Designing a minibinder against an Actinomadura DUF600 protein

An exposed β-strand offers a binder backbone hydrogen bonds, but almost any extended chain can supply those, so recognition also depends on the side chains around it. On the DUF600 domain-containing protein from Actinomadura, such a strand lay near a helix carrying both greasy and acidic groups, and near loops that mixed proline with charged residues. The problem was to suit all of these surfaces with one 94-residue minibinder. All structures and binding effects described here were predicted by computation, not measured at the bench.

Target sequence: MTDPEFDAEASTAALTAVGEAIVGNAEYQDGWAALSLVATFGGGTESMFGYVYFDDGSWEARTPKGWDVLDGLGALREAMAVPGEPGWKACLLQLRRADLRLGIDVEYDDAERWKVRPDDLERSVERLRPA

Starting binder: QSSKKKVMSFKLSEITVEEILEAFENDEDFGKLLKAMKEKDGLYDDFVEKLQELKDHVGESQGVELIKVEDKNGKIFKLEIKVDKNGNIEFTLD

A model of the two together, with the target as the first chain:
Amino acid sequence: MTDPEFDAEASTAALTAVGEAIVGNAEYQDGWAALSLVATFGGGTESMFGYVYFDDGSWEARTPKGWDVLDGLGALREAMAVPGEPGWKACLLQLRRADLRLGIDVEYDDAERWKVRPDDLERSVERLRPA
Amino acid sequence: QSSKKKVMSFKLSEITVEEILEAFENDEDFGKLLKAMKEKDGLYDDFVEKLQELKDHVGESQGVELIKVEDKNGKIFKLEIKVDKNGNIEFTLD
Repeated sequence: MTDPEFDAEASTAALTAVGEAIVGNAEYQDGWAALSLVATFGGGTESMFGYVYFDDGSWEARTPKGWDVLDGLGALREAMAVPGEPGWKACLLQLRRADLRLGIDVEYDDAERWKVRPDDLERSVERLRPA
Repeated sequence: QSSKKKVMSFKLSEITVEEILEAFENDEDFGKLLKAMKEKDGLYDDFVEKLQELKDHVGESQGVELIKVEDKNGKIFKLEIKVDKNGNIEFTLD
């Protein structure tokens, strides 16, 4: 066993593919300044939700059309897998239209780290806004 | 019918979580989804809790969520949940 426990080239390729799927997605062609996506994985389930942010400071709930972005995040998670260890449980993707640099944070312990709380909706969504 | 999608819609102020689940159970496709959720430890209970949370906060939330559930045979269910500020909830099973 001579390779790293995860394949850094495969992980970079997977993240690039996710970014390309986001930029090419019908939901993200015009009118947004930033976006956030949260995905969770575990227990035989995968889920995703997201928001777009506009120049006037407003936001709206928006997910990618289709399933390619969530599928791509699944491939990224698999590429980052370390044998004998659990994968991350959640990720936050952030992208600003002005620079198109996709940011990703992963969470191994708290699947609810980026949960949007209905009783604290505005603050929850603002915590996800790209800086 | 060659349509791949099934849609159910409810007004959360007018229906209980139990009634939503009964409607799922009475539908062939949504019923199979519930069975798949029950095959996973805690997943069905988490789904019920999610529905109750949305119902408890009608008018305070909105969102679109994509969920994939794999059953014991490897079949993938693709569920989209949309909730608006008026408490209208729409489930789309792809």

In the starting model, the binder's second strand paired with the target, with backbone hydrogen bonds from Leu66, Lys68 and Glu70 to target Met48, Glu46 and Gly44, respectively. The binder's third helix reached target Thr45, Pro118 and Asp119, while its Lys78 and Asp94 met target Trp67.

The first variant changed Lys68 to Met. The lysine had lain against target Trp67 and Leu70 and formed salt bridges with target Glu46 and Asp71. Predicted affinity decreased sharply. Methionine kept the backbone pairing but touched only Glu46. Lysine's hydrocarbon stem and charged tip probably suited this partly greasy, partly acidic patch in a way that a neutral chain could not.

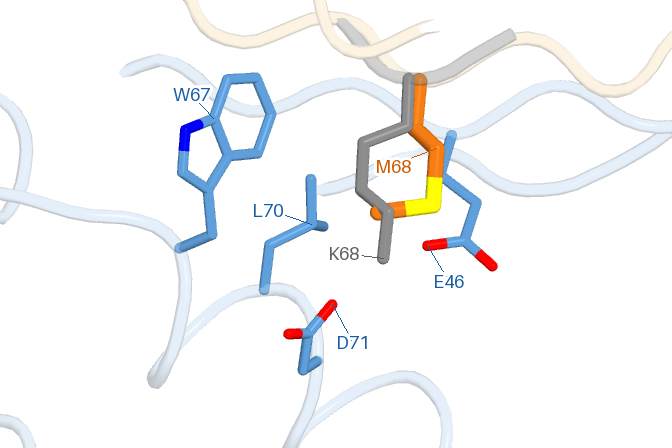
Lys68 to Met beside target Glu46, Trp67, Leu70 and Asp71, with the old side chain gray, the new one orange and the target's residues blue. Dashes in these pictures mark polar contacts in a single prediction; a bond that most other predictions lack is treated as absent in the text.

Next came Leu43 to Gly, in the binder's third helix, where leucine had rested on target Thr45. Predicted affinity was essentially unchanged, and the starting design was kept. Glycine made no lasting contact, suggesting that this packing contributed little.

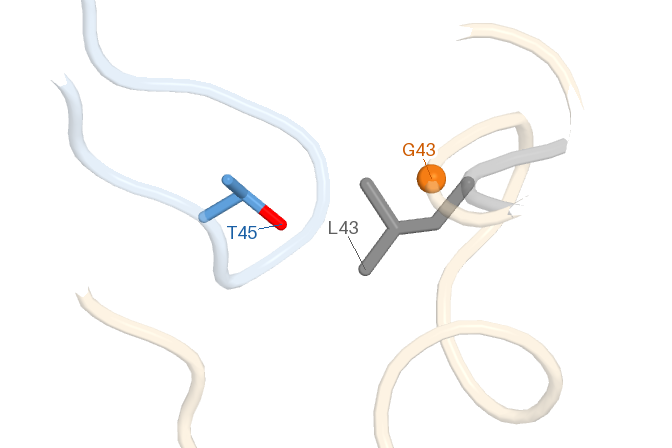
Leu43 to Gly near target Thr45.

Another variant combined His57 to Tyr with Leu66 to Trp. The histidine had touched target Pro118 and Asp119, and the leucine target Thr63 and Trp67. The pair decreased predicted affinity. Tyrosine kept the same partners, and tryptophan added packing on target Met48 and a hydrogen bond to Thr63. However, binder Lys68 left target Trp67, and binder Glu70 lost its backbone bond. The added bulk may have disturbed the strand pairing, though neither mutation was tested alone.

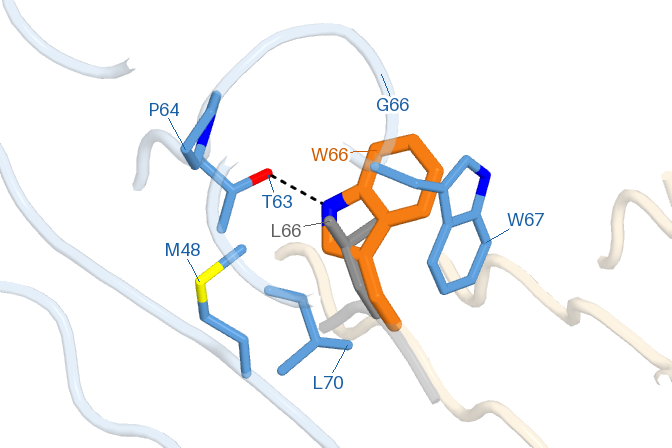
Leu66 to Trp among target Met48, Thr63, Trp67 and Leu70.

His57 to Tyr was then tried with Glu60 to Trp, Ser61 to Ala and Glu65 to Phe. Beyond the histidine's contacts with target Pro118 and Asp119, these positions had offered little: the loop residues 60 and 61 grazed the region of target Leu121, and Glu65 grazed the target strand. Predicted affinity decreased. Tyrosine now met target Arg117 and Pro118, tryptophan met Pro118 and Leu121, and phenylalanine met Glu46 and Ser47, but binder Leu66 lost target Thr63. The extra aromatic surface apparently did not make up for what was disturbed.

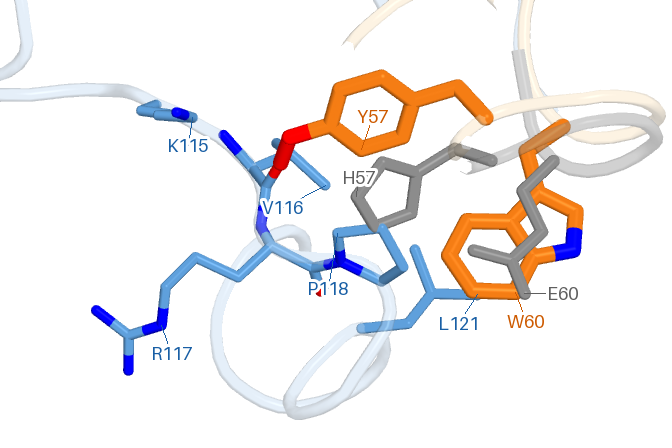
His57 to Tyr and Glu60 to Trp near target Arg117, Pro118 and Leu121, with the old binder laid onto the new pose.

Ser61 to Gln was paired with Lys68 to Ile, replacing a serine that only brushed target Leu121 and the lysine that bridged target Glu46 and Asp71. The result was a decrease in predicted affinity. Glutamine packed on Leu121, and isoleucine retained target Trp67 and Leu70 but could form no salt bridge. Binder Lys78 paired with Asp71 instead, which may have cushioned the loss.

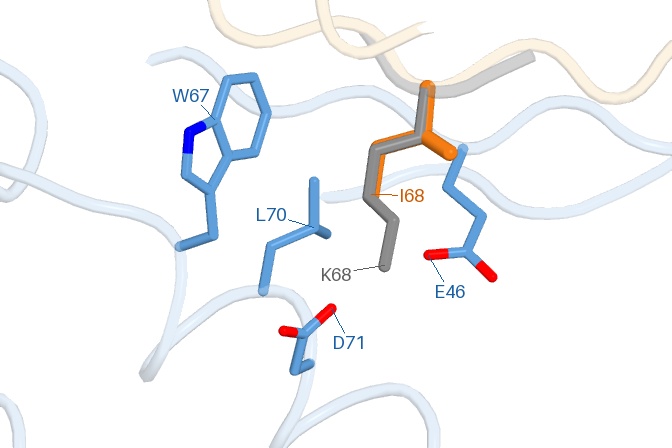
Lys68 to Ile beside target Glu46, Trp67, Leu70 and Asp71.

The next variant made Leu66 to Ala and Asp94 to Glu. The leucine had lain on target Thr63 and Trp67, and the C-terminal aspartate had hydrogen-bonded to that tryptophan. Predicted affinity increased, making this the best design so far. Alanine kept the backbone pairing and touched target Met48 and Trp67, while glutamate preserved the hydrogen bond. Binder Ile67 settled on target Ser47, and binder Lys68 gave up its salt bridge to Glu46 but kept the one to Asp71. A smaller residue at 66 or a longer reach at 94 could have eased the fit.

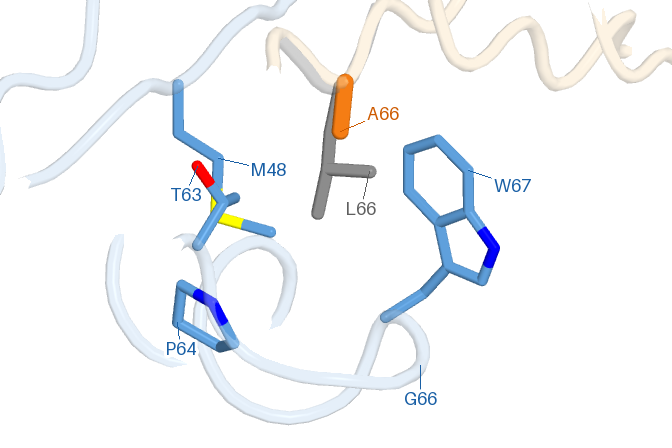
Leu66 to Ala among target Met48, Thr63 and Trp67.

On this new background came Ile67 to Pro and Leu79 to Met. The isoleucine had packed on target Ser47, whereas the leucine scarcely reached target Trp67. There was a large decrease in predicted affinity. Neither new residue made much contact, and binder Val64 and Ala66 lost packing on target Thr63 and Met48. Proline was the likelier cause, since it lacks an amide hydrogen and distorts β-strands.

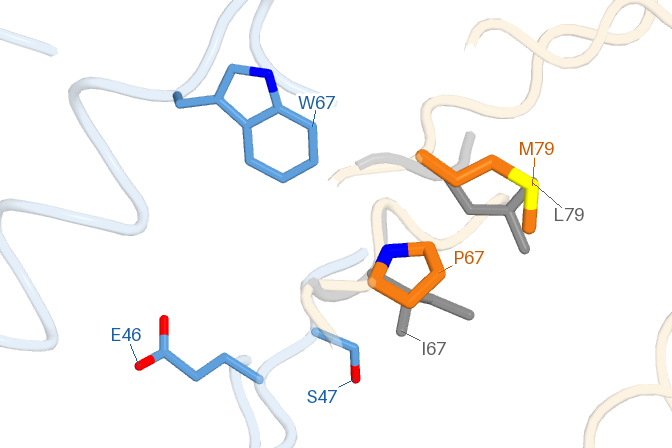
Ile67 to Pro and Leu79 to Met near target Glu46, Ser47 and Trp67.

Lys68 to His was combined with Leu79 to Phe, changing the partner of target Asp71 and the residue at the fringe of target Trp67. Predicted affinity decreased steeply. Histidine kept the packing and hydrogen-bonded to target Glu46, while phenylalanine stayed peripheral. The salt bridge to Asp71 was gone, plausibly because histidine is shorter and mostly neutral.

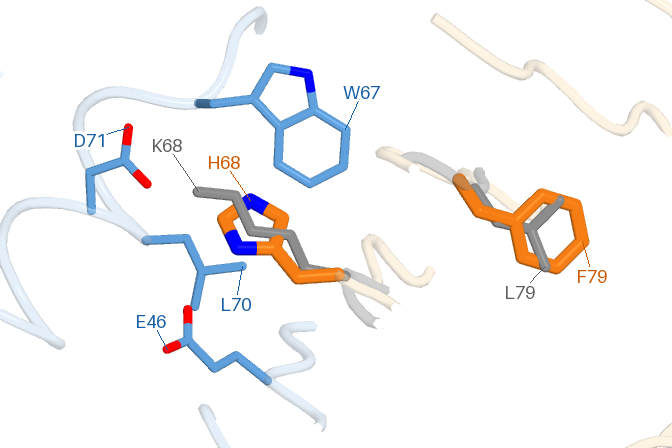
Lys68 to His and Leu79 to Phe near target Glu46, Trp67, Leu70 and Asp71.

Gln62 to Met came with Lys68 to Glu. The glutamine had only skimmed target Trp59, Ala61 and Leu121, while the lysine held target Asp71. Together they greatly decreased predicted affinity, and the binder could not be placed reliably. There were no new contacts to interpret, but an acid facing target Glu46 and Asp71 would be expected to be repelled.

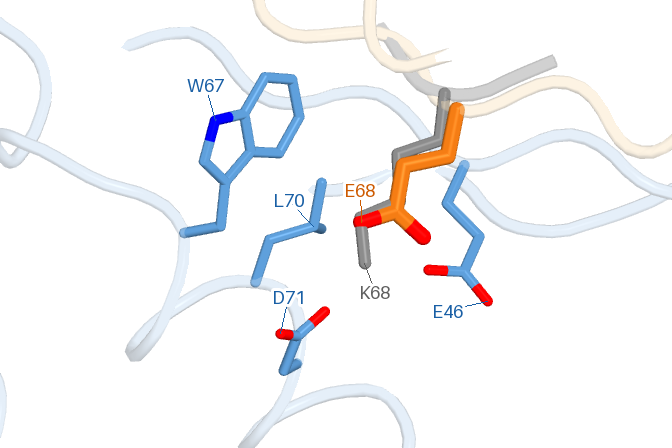
Lys68 to Glu with target Glu46, Trp67, Leu70 and Asp71.

Lys40 to His altered a binder loop residue that had hovered at the edge of target Gly43 and Gly44. Predicted affinity increased, and the mutation joined the best design so far. Histidine packed on Gly44. Glycines leave the backbone exposed, and a flat ring probably lay against it better than a flexible lysine did.

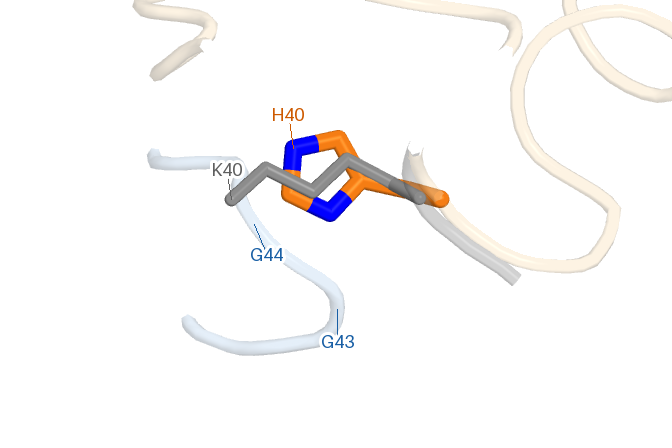
Lys40 to His beside target Gly43 and Gly44.

The following variant carried Ser61 to Asp, Gln62 to Ala, Ile67 to Leu and Lys68 to Glu. In the current model, the old residues touched target Pro118, Trp59, Ser47 and the patch around Asp71, respectively. A large decrease in predicted affinity followed. Aspartate met target Leu121, while alanine and leucine made little contact. Glutamate still lay on target Trp67 and Leu70, but its charge sat close to Glu46 and Asp71. Repulsion was a likely contributor, alongside lost contacts along the strand.

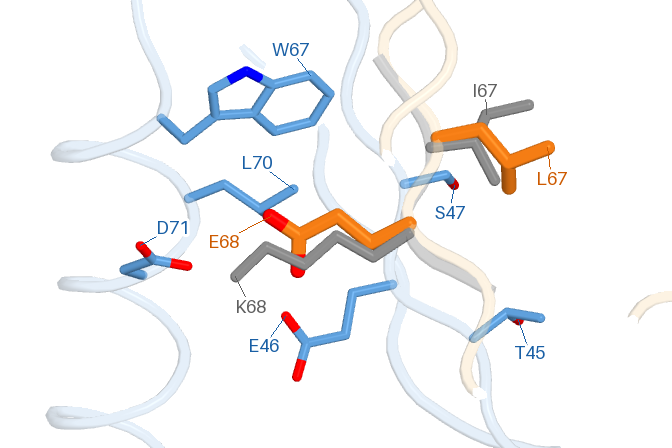
Lys68 to Glu and Ile67 to Leu near target Glu46, Ser47, Trp67 and Asp71.

Ala66 to Tyr and Lys68 to His changed two strand-pairing residues, the alanine lying on target Met48 and Trp67 and the lysine on target Trp67, Leu70 and Asp71. Predicted affinity decreased heavily, and no dependable binding pose emerged. Crowding by the ring and loss of the positive charge were both possible causes.

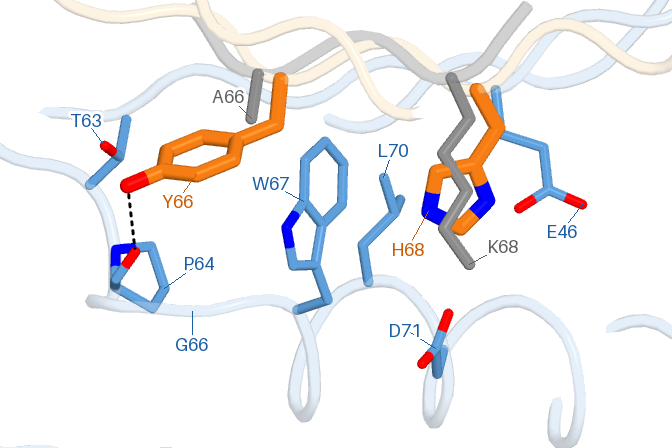
Ala66 to Tyr and Lys68 to His with target Glu46, Thr63, Trp67 and Asp71.

Glu53 to Asp, His57 to Met, Gln62 to Arg and Ala66 to Leu were made together. The glutamate had been only loosely near target Lys115 and Pro118. The histidine had touched target Pro118 and Asp119, the glutamine Trp59, and the alanine Met48 and Trp67. This set increased predicted affinity and became the best design so far. Aspartate and the binder's existing Glu49 both formed salt bridges with target Lys115, and methionine packed on target Val116 and Pro118. Arginine paired with target Glu60, despite lying near the target's own Arg62, and the restored leucine regained target Thr63. Better matching of charge and shape may explain the gain, but no one mutation could be credited.

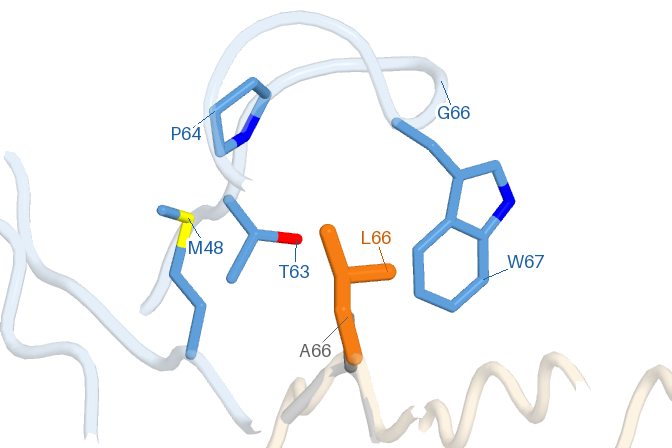
Ala66 to Leu among target Met48, Thr63 and Trp67.

Then came Glu60 to Lys and Gly63 to Val. The glutamate had rested on target Leu121, and the glycine lay just within reach of target Ala61. Predicted affinity increased, and both mutations were carried into the best design so far. Lysine hydrogen-bonded to the backbone of target Pro118, binder Val64 regained a backbone bond to target Thr63, and binder Arg62 no longer crowded its like-charged counterpart. Val63 hardly touched the target, though it may have steadied the start of the binder's strand.

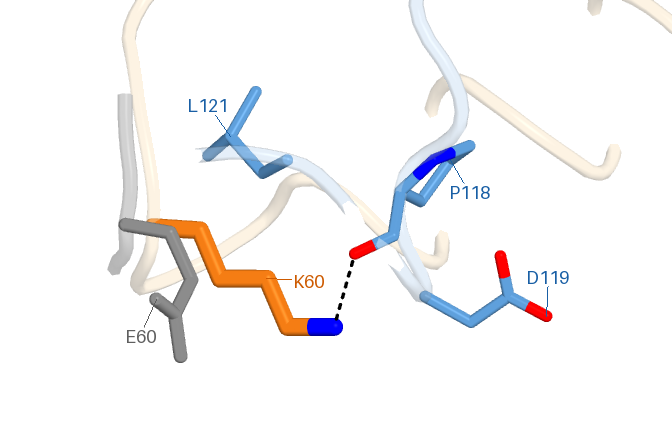
Glu60 to Lys near target Pro118, Asp119 and Leu121.

Asp56 to Ser, Lys60 to Tyr, Lys68 to Arg and Lys78 to Met formed the next variant. Asp56 and Lys60 had contacted target Pro118, while Lys68 and Lys78 lay on target Trp67, the former also bridging to Asp71. Predicted affinity decreased sharply. Arginine kept the lysine's contacts and added a salt bridge to target Glu46, and methionine stayed on Trp67, but serine and tyrosine lost hold of Pro118. That loss may have mattered, although a poorer fit of arginine could not be excluded.

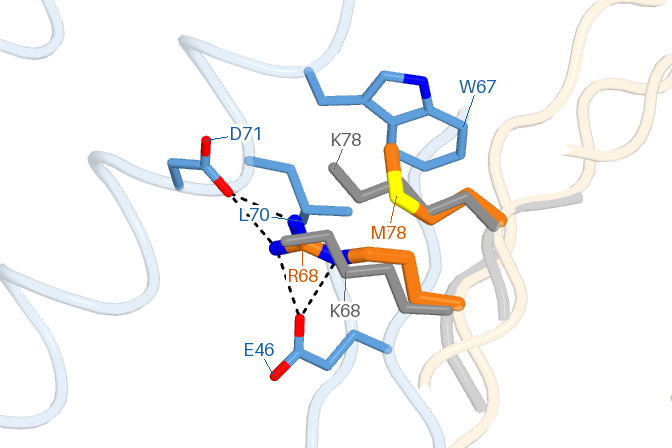
Lys68 to Arg and Lys78 to Met beside target Glu46, Trp67, Leu70 and Asp71.

Leu66 to Arg replaced the side chain lying on target Thr63 and Trp67. It left predicted affinity about level and was not kept. Arginine preserved the strand pairing, packed on target Met48, Lys65, Gly66 and Trp67, and hydrogen-bonded to the backbone of target Pro64 and Gly66. The cost of taking a charged group partly out of water may have offset these additions.

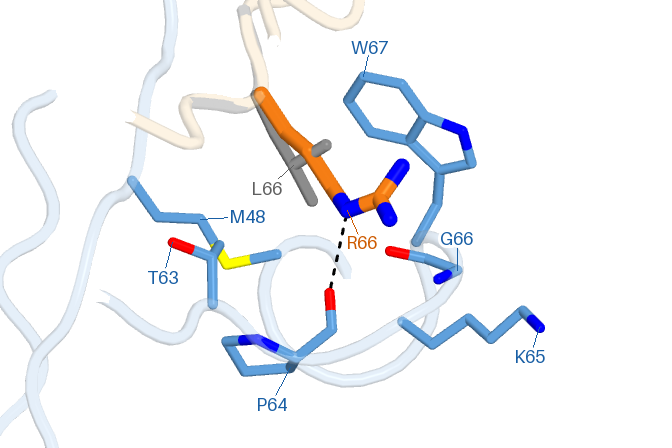
Leu66 to Arg among target Met48, Pro64, Lys65, Gly66 and Trp67.

Asp53 to Asn neutralized a residue that bridged to target Lys115 and touched target Pro118. Predicted affinity held roughly steady, so aspartate stayed. Asparagine kept the packing without the salt bridge, suggesting that this ion pair was worth little, perhaps because binder Glu49 also served Lys115.

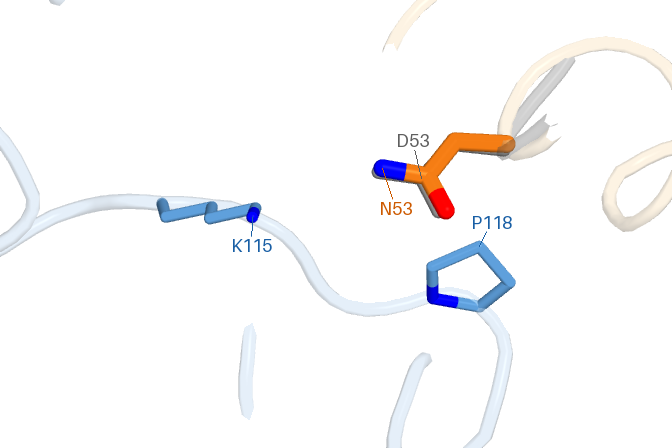
Asp53 to Asn near target Lys115 and Pro118.

The best design overall was the one that introduced Glu60 to Lys and Gly63 to Val. It also carried Lys40 to His, Glu53 to Asp, His57 to Met, Gln62 to Arg and Asp94 to Glu, with position 66 back at leucine. Its interface was modelled with confidence, and its predicted affinity showed a large increase over the start.

Final binder: QSSKKKVMSFKLSEITVEEILEAFENDEDFGKLLKAMKEHDGLYDDFVEKLQDLKDMVGKSRVVELIKVEDKNGKIFKLEIKVDKNGNIEFTLE

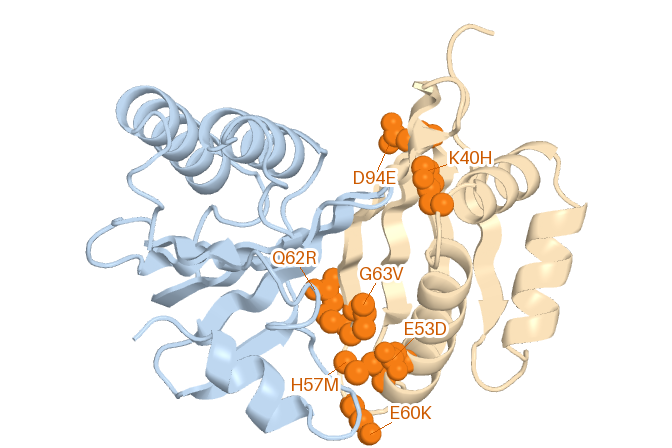
The whole final complex, with the target pale blue, the binder pale orange and the side chains that differ from the start as orange spheres.

The predictions favored a regular binder strand, free of proline, pairing through positions 66, 68 and 70 with target Met48, Glu46 and Gly44. The clearest side-chain preference was for lysine at binder position 68, with its stem on target Trp67 and Leu70 and its charge at Asp71. Every variant that replaced it decreased predicted affinity, though only methionine was tested alone, and an acid there looked especially ill suited. Binder position 66 accommodated alanine, leucine or arginine, whereas aromatic rings appeared only in variants with lower predicted affinity.

Around that core, the predictions favored histidine at binder position 40 against the target's glycine loop, and retained an acid at 94 hydrogen-bonding to target Trp67. The favored combination also surrounded target Pro118 with binder Asp53, Asp56, Met57 and Lys60, although their separate contributions remained uncertain. The side chain at binder position 43 and the charge at 53 seemed dispensable, and gaining contacts through bulkier side chains was no guarantee of higher predicted affinity.